The starting design is a 71-residue minibinder with three helices and a long C-terminal loop, set against an internalin from Eikenella, possibly just one domain of that protein.

Target sequence: MVDFANLAAYPELPYLQIEHDLESPEFINTDALYRFEQLETLVIGQPIDIDLSQLPALKDLRMAYNKKIRNIGQCTRLERLYLWSYKGKDLTEFQNLTRLKDLLLVRPSVCTLNGIENLTALETIDISYARSLNDVSALHRLQEKYQVKNIALPEKFHDEEFWQQ

Starting design: MDEIKELALEYLGSDRKTRKEILLKIAALKGIKPKSKEEEKEIRKEMREYVKEQLKKLKGGKEFFKDMFNR

The predicted pose of the binder on its target:
């Protein structure tokens, strides 16, 4: 049994990684994480029951998607999101992440990139293993306003004009 | 080979019970079958390390598994 209340001794903790451990006991008192006012980076390797919007300083989130890990789209301080197995059909959940600089999606279920059109802080978008993705027009609309510096998409989109200037 | 890759991609987003099942499926695909509960636990540990190494080769996977002291 892992008790997050034991971390209360370290209130200035800037970084926490929760490993994908097969032998992990149940996690308890996960709401203790909400008291870490300096916690900027969180890596979640296995599902925990947490409301991410209650993390006061979160800027860098790396996680595998799970329904227990809630409210990613309300973490408006986020600058980096590395998200594995996202189940949404588009990216509208992320439309308010206006500070987001780096978006990495691995194995997302998205069909479109709708939701990113106004993410004008975005420097990197990197999407891999996106088998259902068939519409990247939202990225074209974003590029009309602001140039994303680093774009990596599935091979079927390599003919798009993002890279030719 | 594609089946093992698909199971590894599913692994990270799965709960603990499902992850254990995935590891035994991968072991079975590699021809490894446990003969006891103790051997099953050891095989799952081996398959977890195998899956971790496969995921590190994927784009973005290395960043996901680096420890807090990795600079």
């Amino acid at each position: 049994m892992v008790d997050f209340a034991n971390l209360a001794a370290y209130p200035e903790l800037p970084y926490l990684q929760i490993e994908h451990d097969l032998e992990s006991p149940e996690f308890i008192n996960t709401d203790a994480l909400y008291r870490f006012e300096q916690l900027e980076t969180l890596v979640i390797g296995q599902p925990i029951d947490i409301d991410l919007s209650q993390l006061p300083a979160l800027k860098d989130l790396r996680m595998a998607y799970n329904k227990k890990i809630r409210n990613i789209g309300q973490c408006t301080r986020l600058e980096r999101l590395y998200l594995w197995s996202y189940k949404g059909k588009d990216l509208t959940e992320f439309q308010n992440l206006t500070r987001l600089k780096d978006l990495l999606l691995v194995r997302p279920s998205v069909c479109t990139l709708n939701g990113i059109e106004n993410l004008t802080a975005l420097e990197t978008i990197d999407i891999s293993y996106a088998r259902s993705l068939n519409d990247v027009s939202a990225l074209h609309r974003l590029q009309e306003k602001y140039q994303v510096k680093n774009i990596a998409l599935p091979e079927k989109f390599h003919d798009e004009e993002f890279w030719q200037q | 080979m594609d089946e093992i890759k698909e199971l590894a991609l599913e692994y990270l987003g799965s709960d603990r019970k499902t992850r254990k099942e995935i590891l035994l499926k991968i072991a079975a695909l590699k021809g490894i079958k446990p003969k006891s509960k103790e051997e099953e636990k050891e095989i799952r540990k081996e398959m977890r390390e195998y899956v971790k190494e496969q995921l590190k080769k994927l784009k973005g996977g290395k960043e996901f598994f680096k420890d807090m002291f990795n600079r």

None of these binders has been made or tested, and the structures and outcomes alike are computed predictions.

The binder's Leu9, Leu12, Leu55 and Leu58 gather around target Trp84. Its second helix reaches target Ser24, Gly45 and Gln46, while its tail lies across the target's strands, near Tyr15, Gln17 and Arg62. Each trial alters the working design, the best binder so far.

What happens when binder lysine 52, which only grazes target His20, is changed to isoleucine? Predicted affinity holds about level. Isoleucine does rest against His20, but that extra nonpolar contact apparently adds little, and the lysine stays.

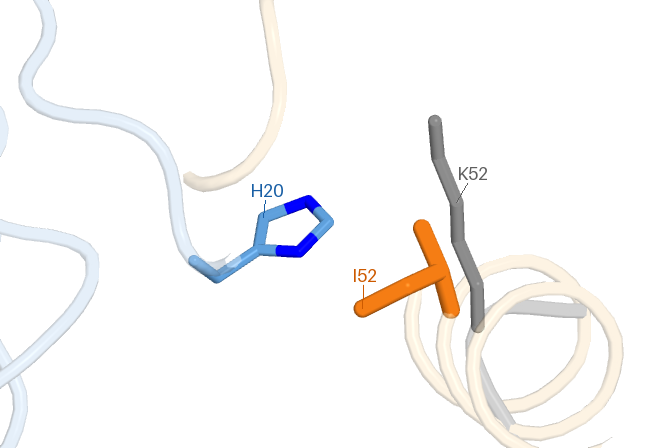
Lysine 52 to isoleucine beside target His20, with the old side chain gray, the new one orange and target residues blue. Throughout, dashed lines are the polar contacts of just the one model drawn; the text follows the consensus of the predictions, so the two can differ.

What about arginine 16 to tryptophan, where the arginine hydrogen-bonds to the backbone of target Ser24? Predicted affinity rises, and Trp16 enters the working design. The indole lies against target Glu23, Ser24 and Pro25, and binder Lys41 now meets Glu23 too. A broad ring probably covers this loop better than a flexible chain can.

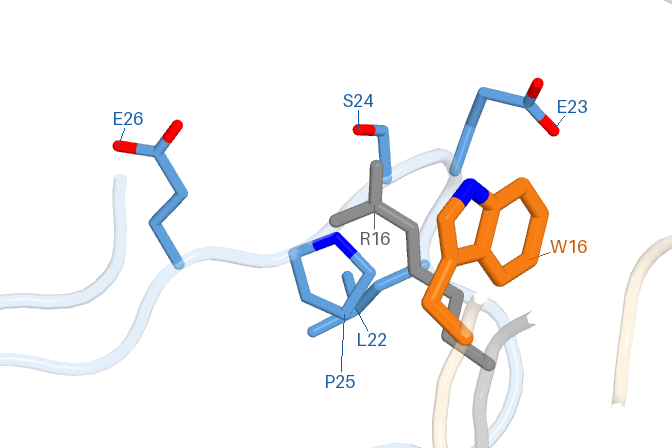
Arginine 16 to tryptophan beside the target loop from Leu22 to Glu26.

How does the binder take methionine 1 to glutamine, glutamate 49 to glutamine, leucine 55 to phenylalanine and arginine 71 to threonine together? Met1 touches target Arg107 and Tyr129, Glu49 sits near the like-charged Asp21, Leu55 rests on Trp84, and Arg71 brushes Gln17. Predicted affinity falls. Phe55 still meets Trp84, but the other new residues make no lasting contact, and binder Lys59 loses its salt bridge to target Asp126. No one change can be blamed.

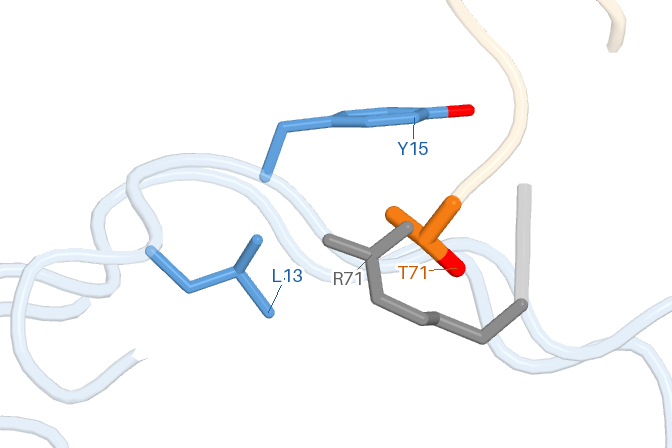
Arginine 71 to threonine near target Leu13 and Tyr15, with the old binder laid onto the new pose.

Does it matter if leucine 12, lying against target Ala64 and Trp84, is changed to isoleucine? The variant is less likely to bind, by the model. Ile12 keeps Trp84 but trades Ala64 for His20, and the pose shifts, breaking the backbone hydrogen bond from binder Gly13 to target Asn66. In this setting, branching nearer the backbone may disturb how the helix seats.

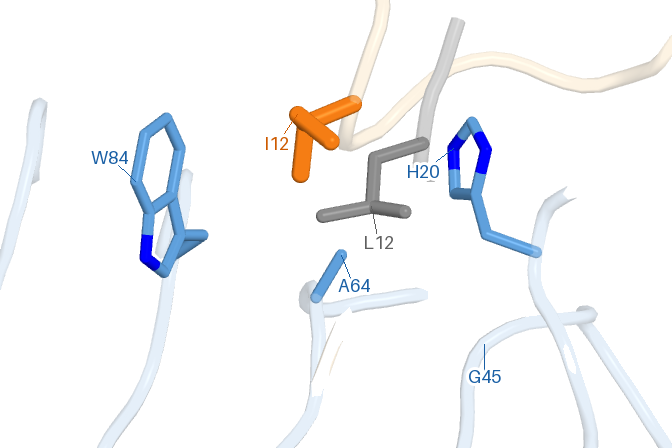
Leucine 12 to isoleucine among target His20, Gly45, Ala64 and Trp84.

What follows from lysine 59 to proline, given the lysine's salt bridge with target Asp126? Predicted affinity increases sharply, and Pro59 is carried forward. The proline sits on target Val106, while binder Leu12 gains contact with Gly45. A nonpolar ring suits valine, and proline's restricted backbone may steady the loop, together outweighing the lost charge pair.

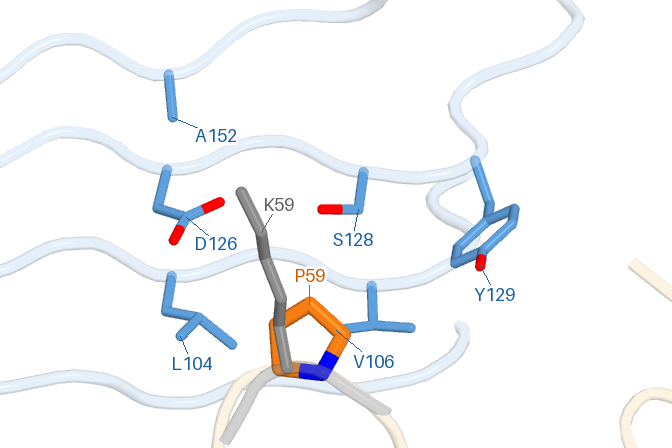
Lysine 59 to proline near target Leu104, Val106, Asp126 and Tyr129.

How do tryptophan 16 to tyrosine, arginine 19 to glutamate, lysine 41 to histidine and methionine 68 to isoleucine fare as a set? Trp16 covers target Glu23 to Pro25, and Arg19 hydrogen-bonds to the backbones of His20 and Gly45 while leaning on Gln46. Lys41 touches Glu23, and Met68 touches Tyr15. Predicted affinity falls steeply. Tyr16 misses Pro25, Glu19 bonds only to His20, His41 hardly reaches the target, and Ile68 leaves Tyr15. These losses probably add up, though their shares are unknown.

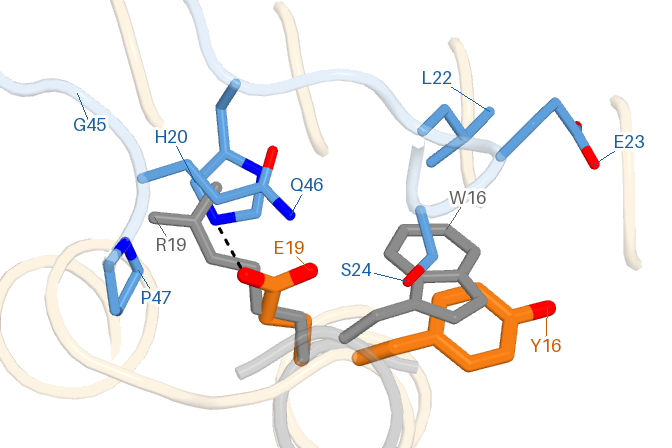
Tryptophan 16 to tyrosine and arginine 19 to glutamate near target His20, Glu23, Ser24, Gly45 and Gln46.

Leucine 58 rests against target Tyr129, so what does changing it to glutamine do? It brings a large decrease in predicted affinity. Gln58 keeps the contact and even adds a hydrogen bond to Tyr129, but binder Tyr11 loses its bonds to target His20, and Met1 leaves Tyr129. Perhaps the leucine supports the binder's own packing in a way an amide cannot.

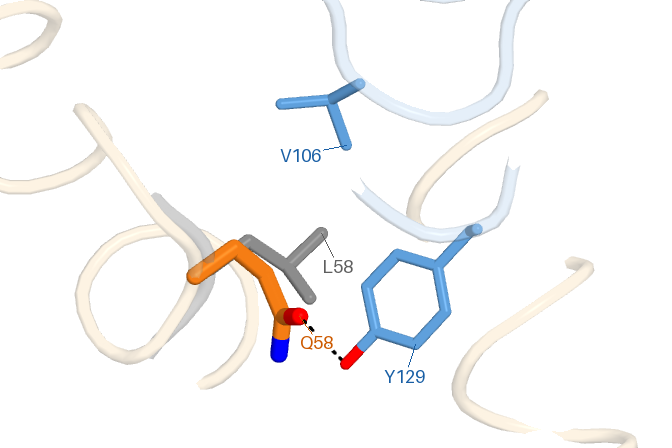
Leucine 58 to glutamine beside target Val106 and Tyr129.

What comes of combining glutamate 6 to leucine, arginine 19 to lysine, arginine 48 to lysine and methionine 68 to phenylalanine? Glu6 forms salt bridges with target Arg107 and Arg131, and Arg48 with Asp21 and Glu23; Arg19 holds the His20 and Gly45 backbones, and Met68 touches Tyr15. Predicted affinity decreases. Leu6 merely rests on Arg107, Lys19 loses the His20 bond, Lys48 loses the Asp21 salt bridge, and Phe68 finds no stable partner. Lysine may bridge partners less well than arginine, but this trial cannot isolate that.

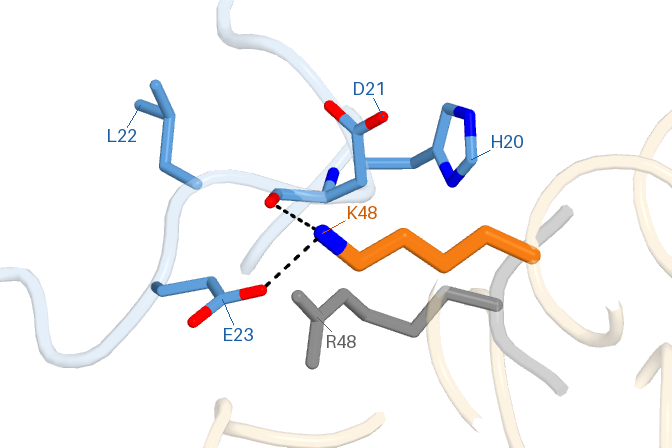
Arginine 48 to lysine beside target His20, Asp21, Leu22 and Glu23.

And tryptophan 16 to lysine, where the ring covers target Glu23, Ser24 and Pro25? By the model, this binder is much less likely to bind. Lys16 only skims Ser24 and Glu26, and binder Leu12 loses target Gly45 and Ala64. Acidic as this loop is, it seems to reward surface coverage more than positive charge.

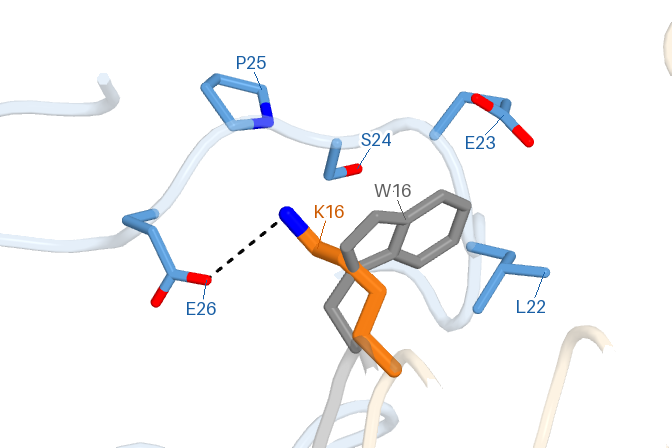
Tryptophan 16 to lysine beside the target loop from Leu22 to Glu26.

Where do aspartate 15 to phenylalanine, lysine 52 to methionine, lysine 66 to tyrosine and asparagine 70 to glutamine lead? The first three only graze target Pro47, His20 and Gln17, respectively, while Asn70 touches Gln17 and hydrogen-bonds to Glu19. Predicted affinity drops a long way. The model cannot place this binder reliably, so there are no new contacts to explain the result.

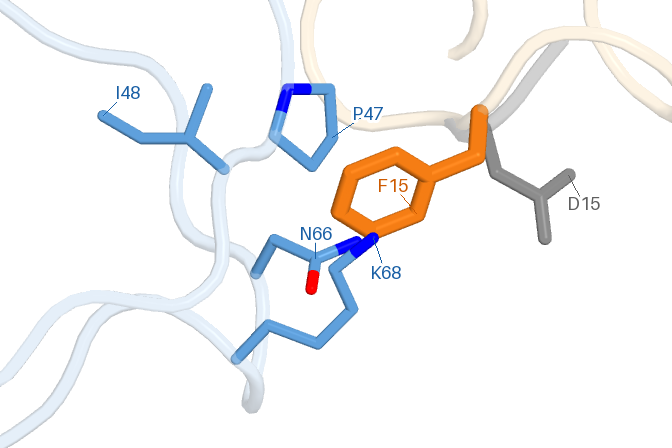
Aspartate 15 to phenylalanine near target Pro47, Ile48, Asn66 and Lys68, with the variant laid onto the earlier design's pose.

What does arginine 71 to threonine do alone, with the arginine now just brushing target Glu19? Predicted affinity is essentially unchanged, and the working design keeps Arg71. Threonine makes no persistent contact, suggesting that neither polar residue contributes much.

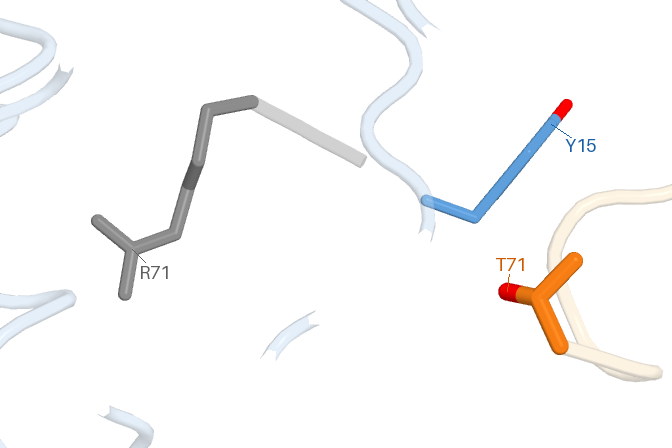
Arginine 71 to threonine near target Tyr15, with the old binder laid onto the new pose.

Suppose lysine 41, which lies against target Glu23, is changed to glutamate? Predicted affinity falls. Glu41 puts a negative charge beside Glu23, and repulsion is the likely cause. Farther away, binder Glu6 also loses its salt bridge to target Arg131.

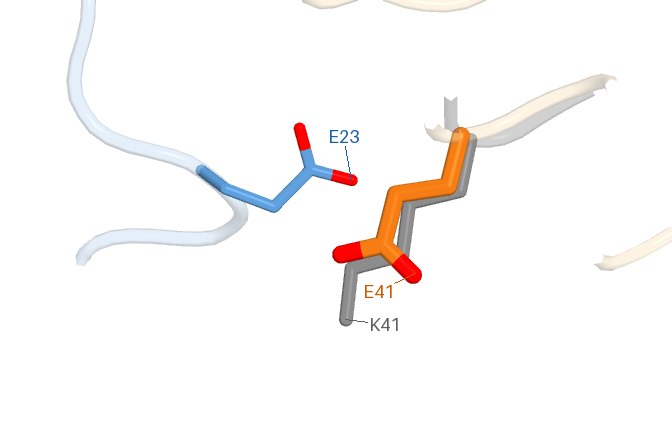
Lysine 41 to glutamate beside target Glu23.

What is the effect of phenylalanine 65 to asparagine, at a position touching target His20 and Trp84? Binding becomes far less likely, by the model. Asn65 makes a backbone hydrogen bond to target Gln17 but leaves both rings, and binder Tyr11 loses a bond to His20. A small amide probably cannot fill the space the phenyl ring occupies.

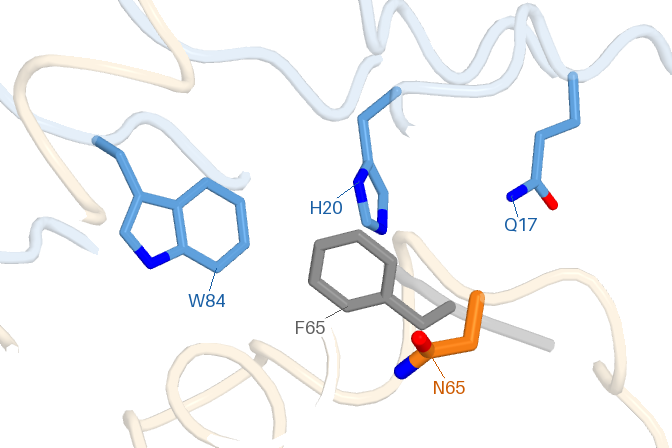
Phenylalanine 65 to asparagine among target Gln17, His20 and Trp84.

How about glutamate 6 to valine, leucine 12 to isoleucine, lysine 52 to glutamate and arginine 71 to leucine at once? Glu6 pairs with target Arg107 and Arg131, Leu12 touches Gly45, Ala64 and Trp84, and Lys52 and Arg71 only skim His20 and Glu19, respectively. Predicted affinity rises, and all four changes join the working design.

Val6 rests on Arg107 without the salt bridges, Ile12 meets His20, Gly45 and Trp84, and Glu52 hydrogen-bonds to His20. Leu71 nestles among target Val2, Phe4, Leu7 and Leu16 and pairs its backbone with Gln17. That nonpolar anchor is a plausible source of the gain, but no trial isolates it. Ile12, unfavorable alone earlier, is either offset here or better suited to its new surroundings.

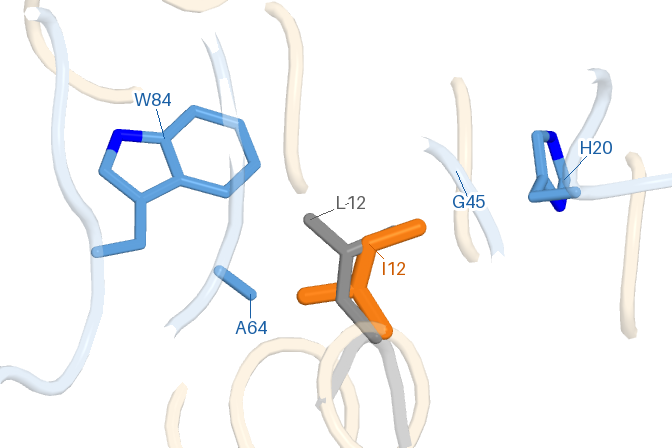
Leucine 12 to isoleucine among target His20, Gly45, Ala64 and Trp84.

What results from leucine 9 to tryptophan, serine 14 to tryptophan, phenylalanine 64 to tyrosine and phenylalanine 69 to tryptophan? Leu9 touches target Trp84 and Arg107, Ser14 brushes Pro47, Phe64 lies among Val43, Arg62, Met63 and Trp84, and Phe69 rests on Leu13; both phenylalanines also bond to Gln17 through their backbones. Predicted affinity decreases greatly, and no dependable pose emerges. Every replacement is larger, so crowding is possible, but there are no contacts to confirm it.

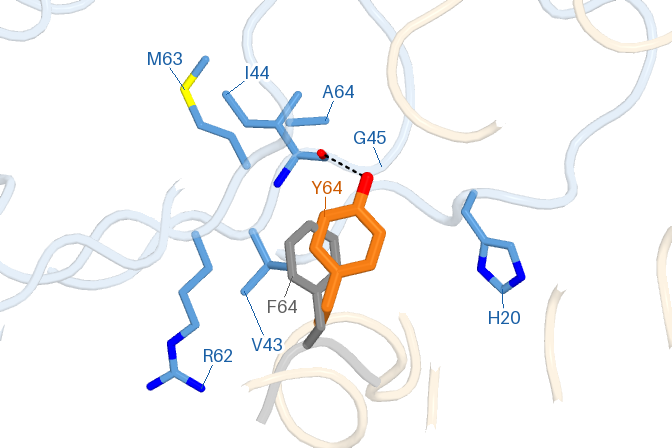
Phenylalanine 64 to tyrosine among target Val43, Ile44, Arg62 and Met63.

How does the model respond to tryptophan 16 to phenylalanine, glutamate 49 to serine, leucine 55 to valine and leucine 71 to phenylalanine? Trp16 covers target Glu23 to Pro25, Glu49 neighbors Asp21, Leu55 touches Trp84, and Leu71 sits in the nonpolar patch around Phe4. Predicted affinity falls heavily. The binder's placement is too uncertain for contacts to show which change matters.

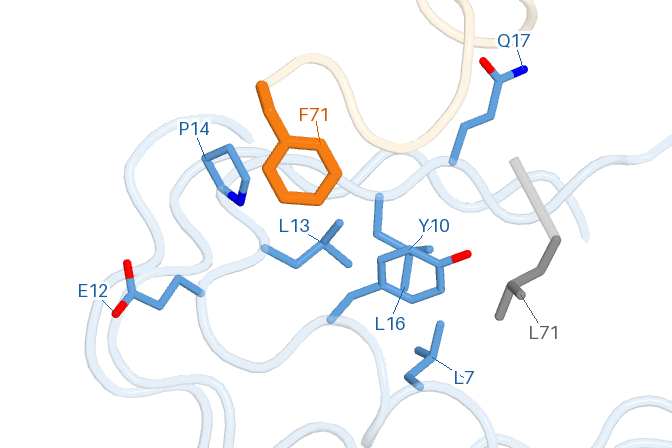
Leucine 71 to phenylalanine near target Leu7, Leu13, Leu16 and Gln17, with the variant laid onto the earlier design's pose.

Arginine 19 now hydrogen-bonds to target Gln46 and the backbones of His20 and Gly45, so what if it is changed to histidine? The decrease in predicted affinity is large. His19 touches Gln46 but makes none of those bonds, and binder Arg48 loses its salt bridge to target Asp21. Histidine probably lacks the reach and the spread of donors this site needs.

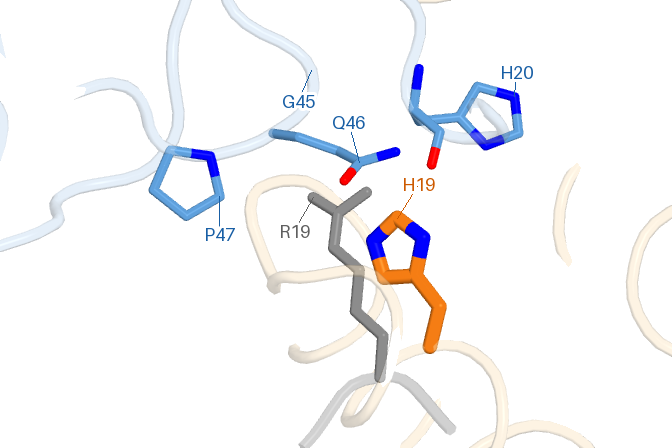
Arginine 19 to histidine among target His20, Gly45, Gln46 and Pro47.

What about lysine 45 to threonine, where the lysine scarcely reaches target Asp21? Predicted affinity stays about the same, so the change is not kept. Thr45 has no regular partner, and binder Glu49 no longer sits close to Asp21. This position appears peripheral.

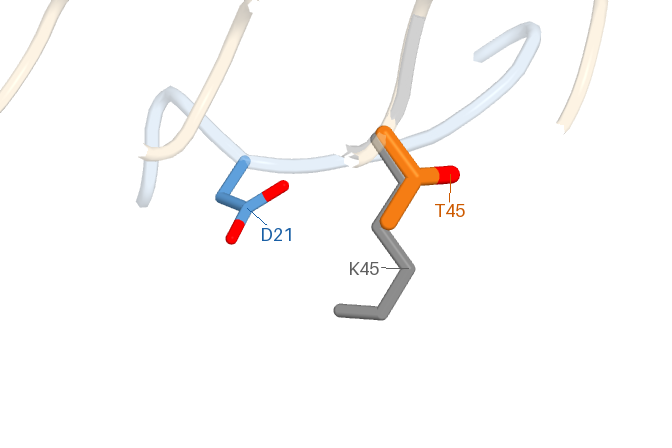
Lysine 45 to threonine near target Asp21.

The best design overall carries Val6, Ile12, Trp16, Glu52, Pro59 and Leu71. Its predicted affinity is far above that of the start, and the model is confident of its interface.

Final design: MDEIKVLALEYIGSDWKTRKEILLKIAALKGIKPKSKEEEKEIRKEMREYVEEQLKKLPGGKEFFKDMFNL

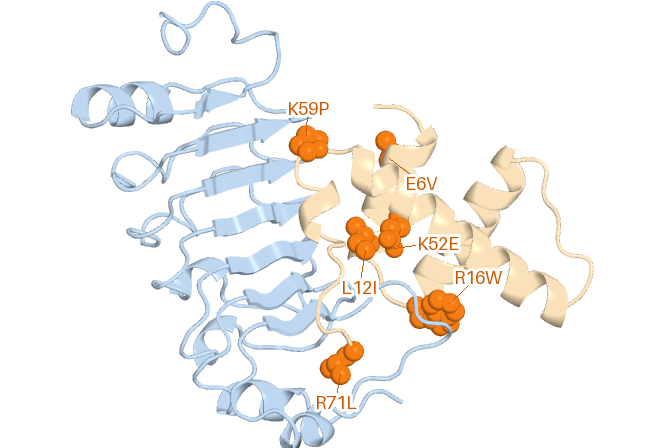
The final complex, with the target pale blue, the binder pale orange and the side chains that differ from the start as orange spheres.

The predictions favor a nonpolar center around target Trp84 and His20, supplied by binder Leu9, Ile12, Leu55, Phe64 and Phe65. Single changes give the clearest support to a broad ring at binder position 16 over target Glu23 to Pro25, proline at 59 against Val106, arginine at 19 for the His20 and Gly45 backbones, phenylalanine at 65, and leucine rather than glutamine at 58.

They also favor positive side chains facing target Asp21 and Glu23, as at binder positions 41, 44 and 48, though only 41 is varied alone. The tail does well pairing its backbone with target Gln17 and placing Leu71 by Phe4 and Leu7, a feature supported only in combination. The things to avoid are an acid facing Glu23, lysine at 16, histidine at 19 and polar replacements at 58 or 65. Salt bridges to target Asp126, Arg107 and Arg131 appear dispensable, and a new hydrogen bond is not predicted to make up for disturbed packing.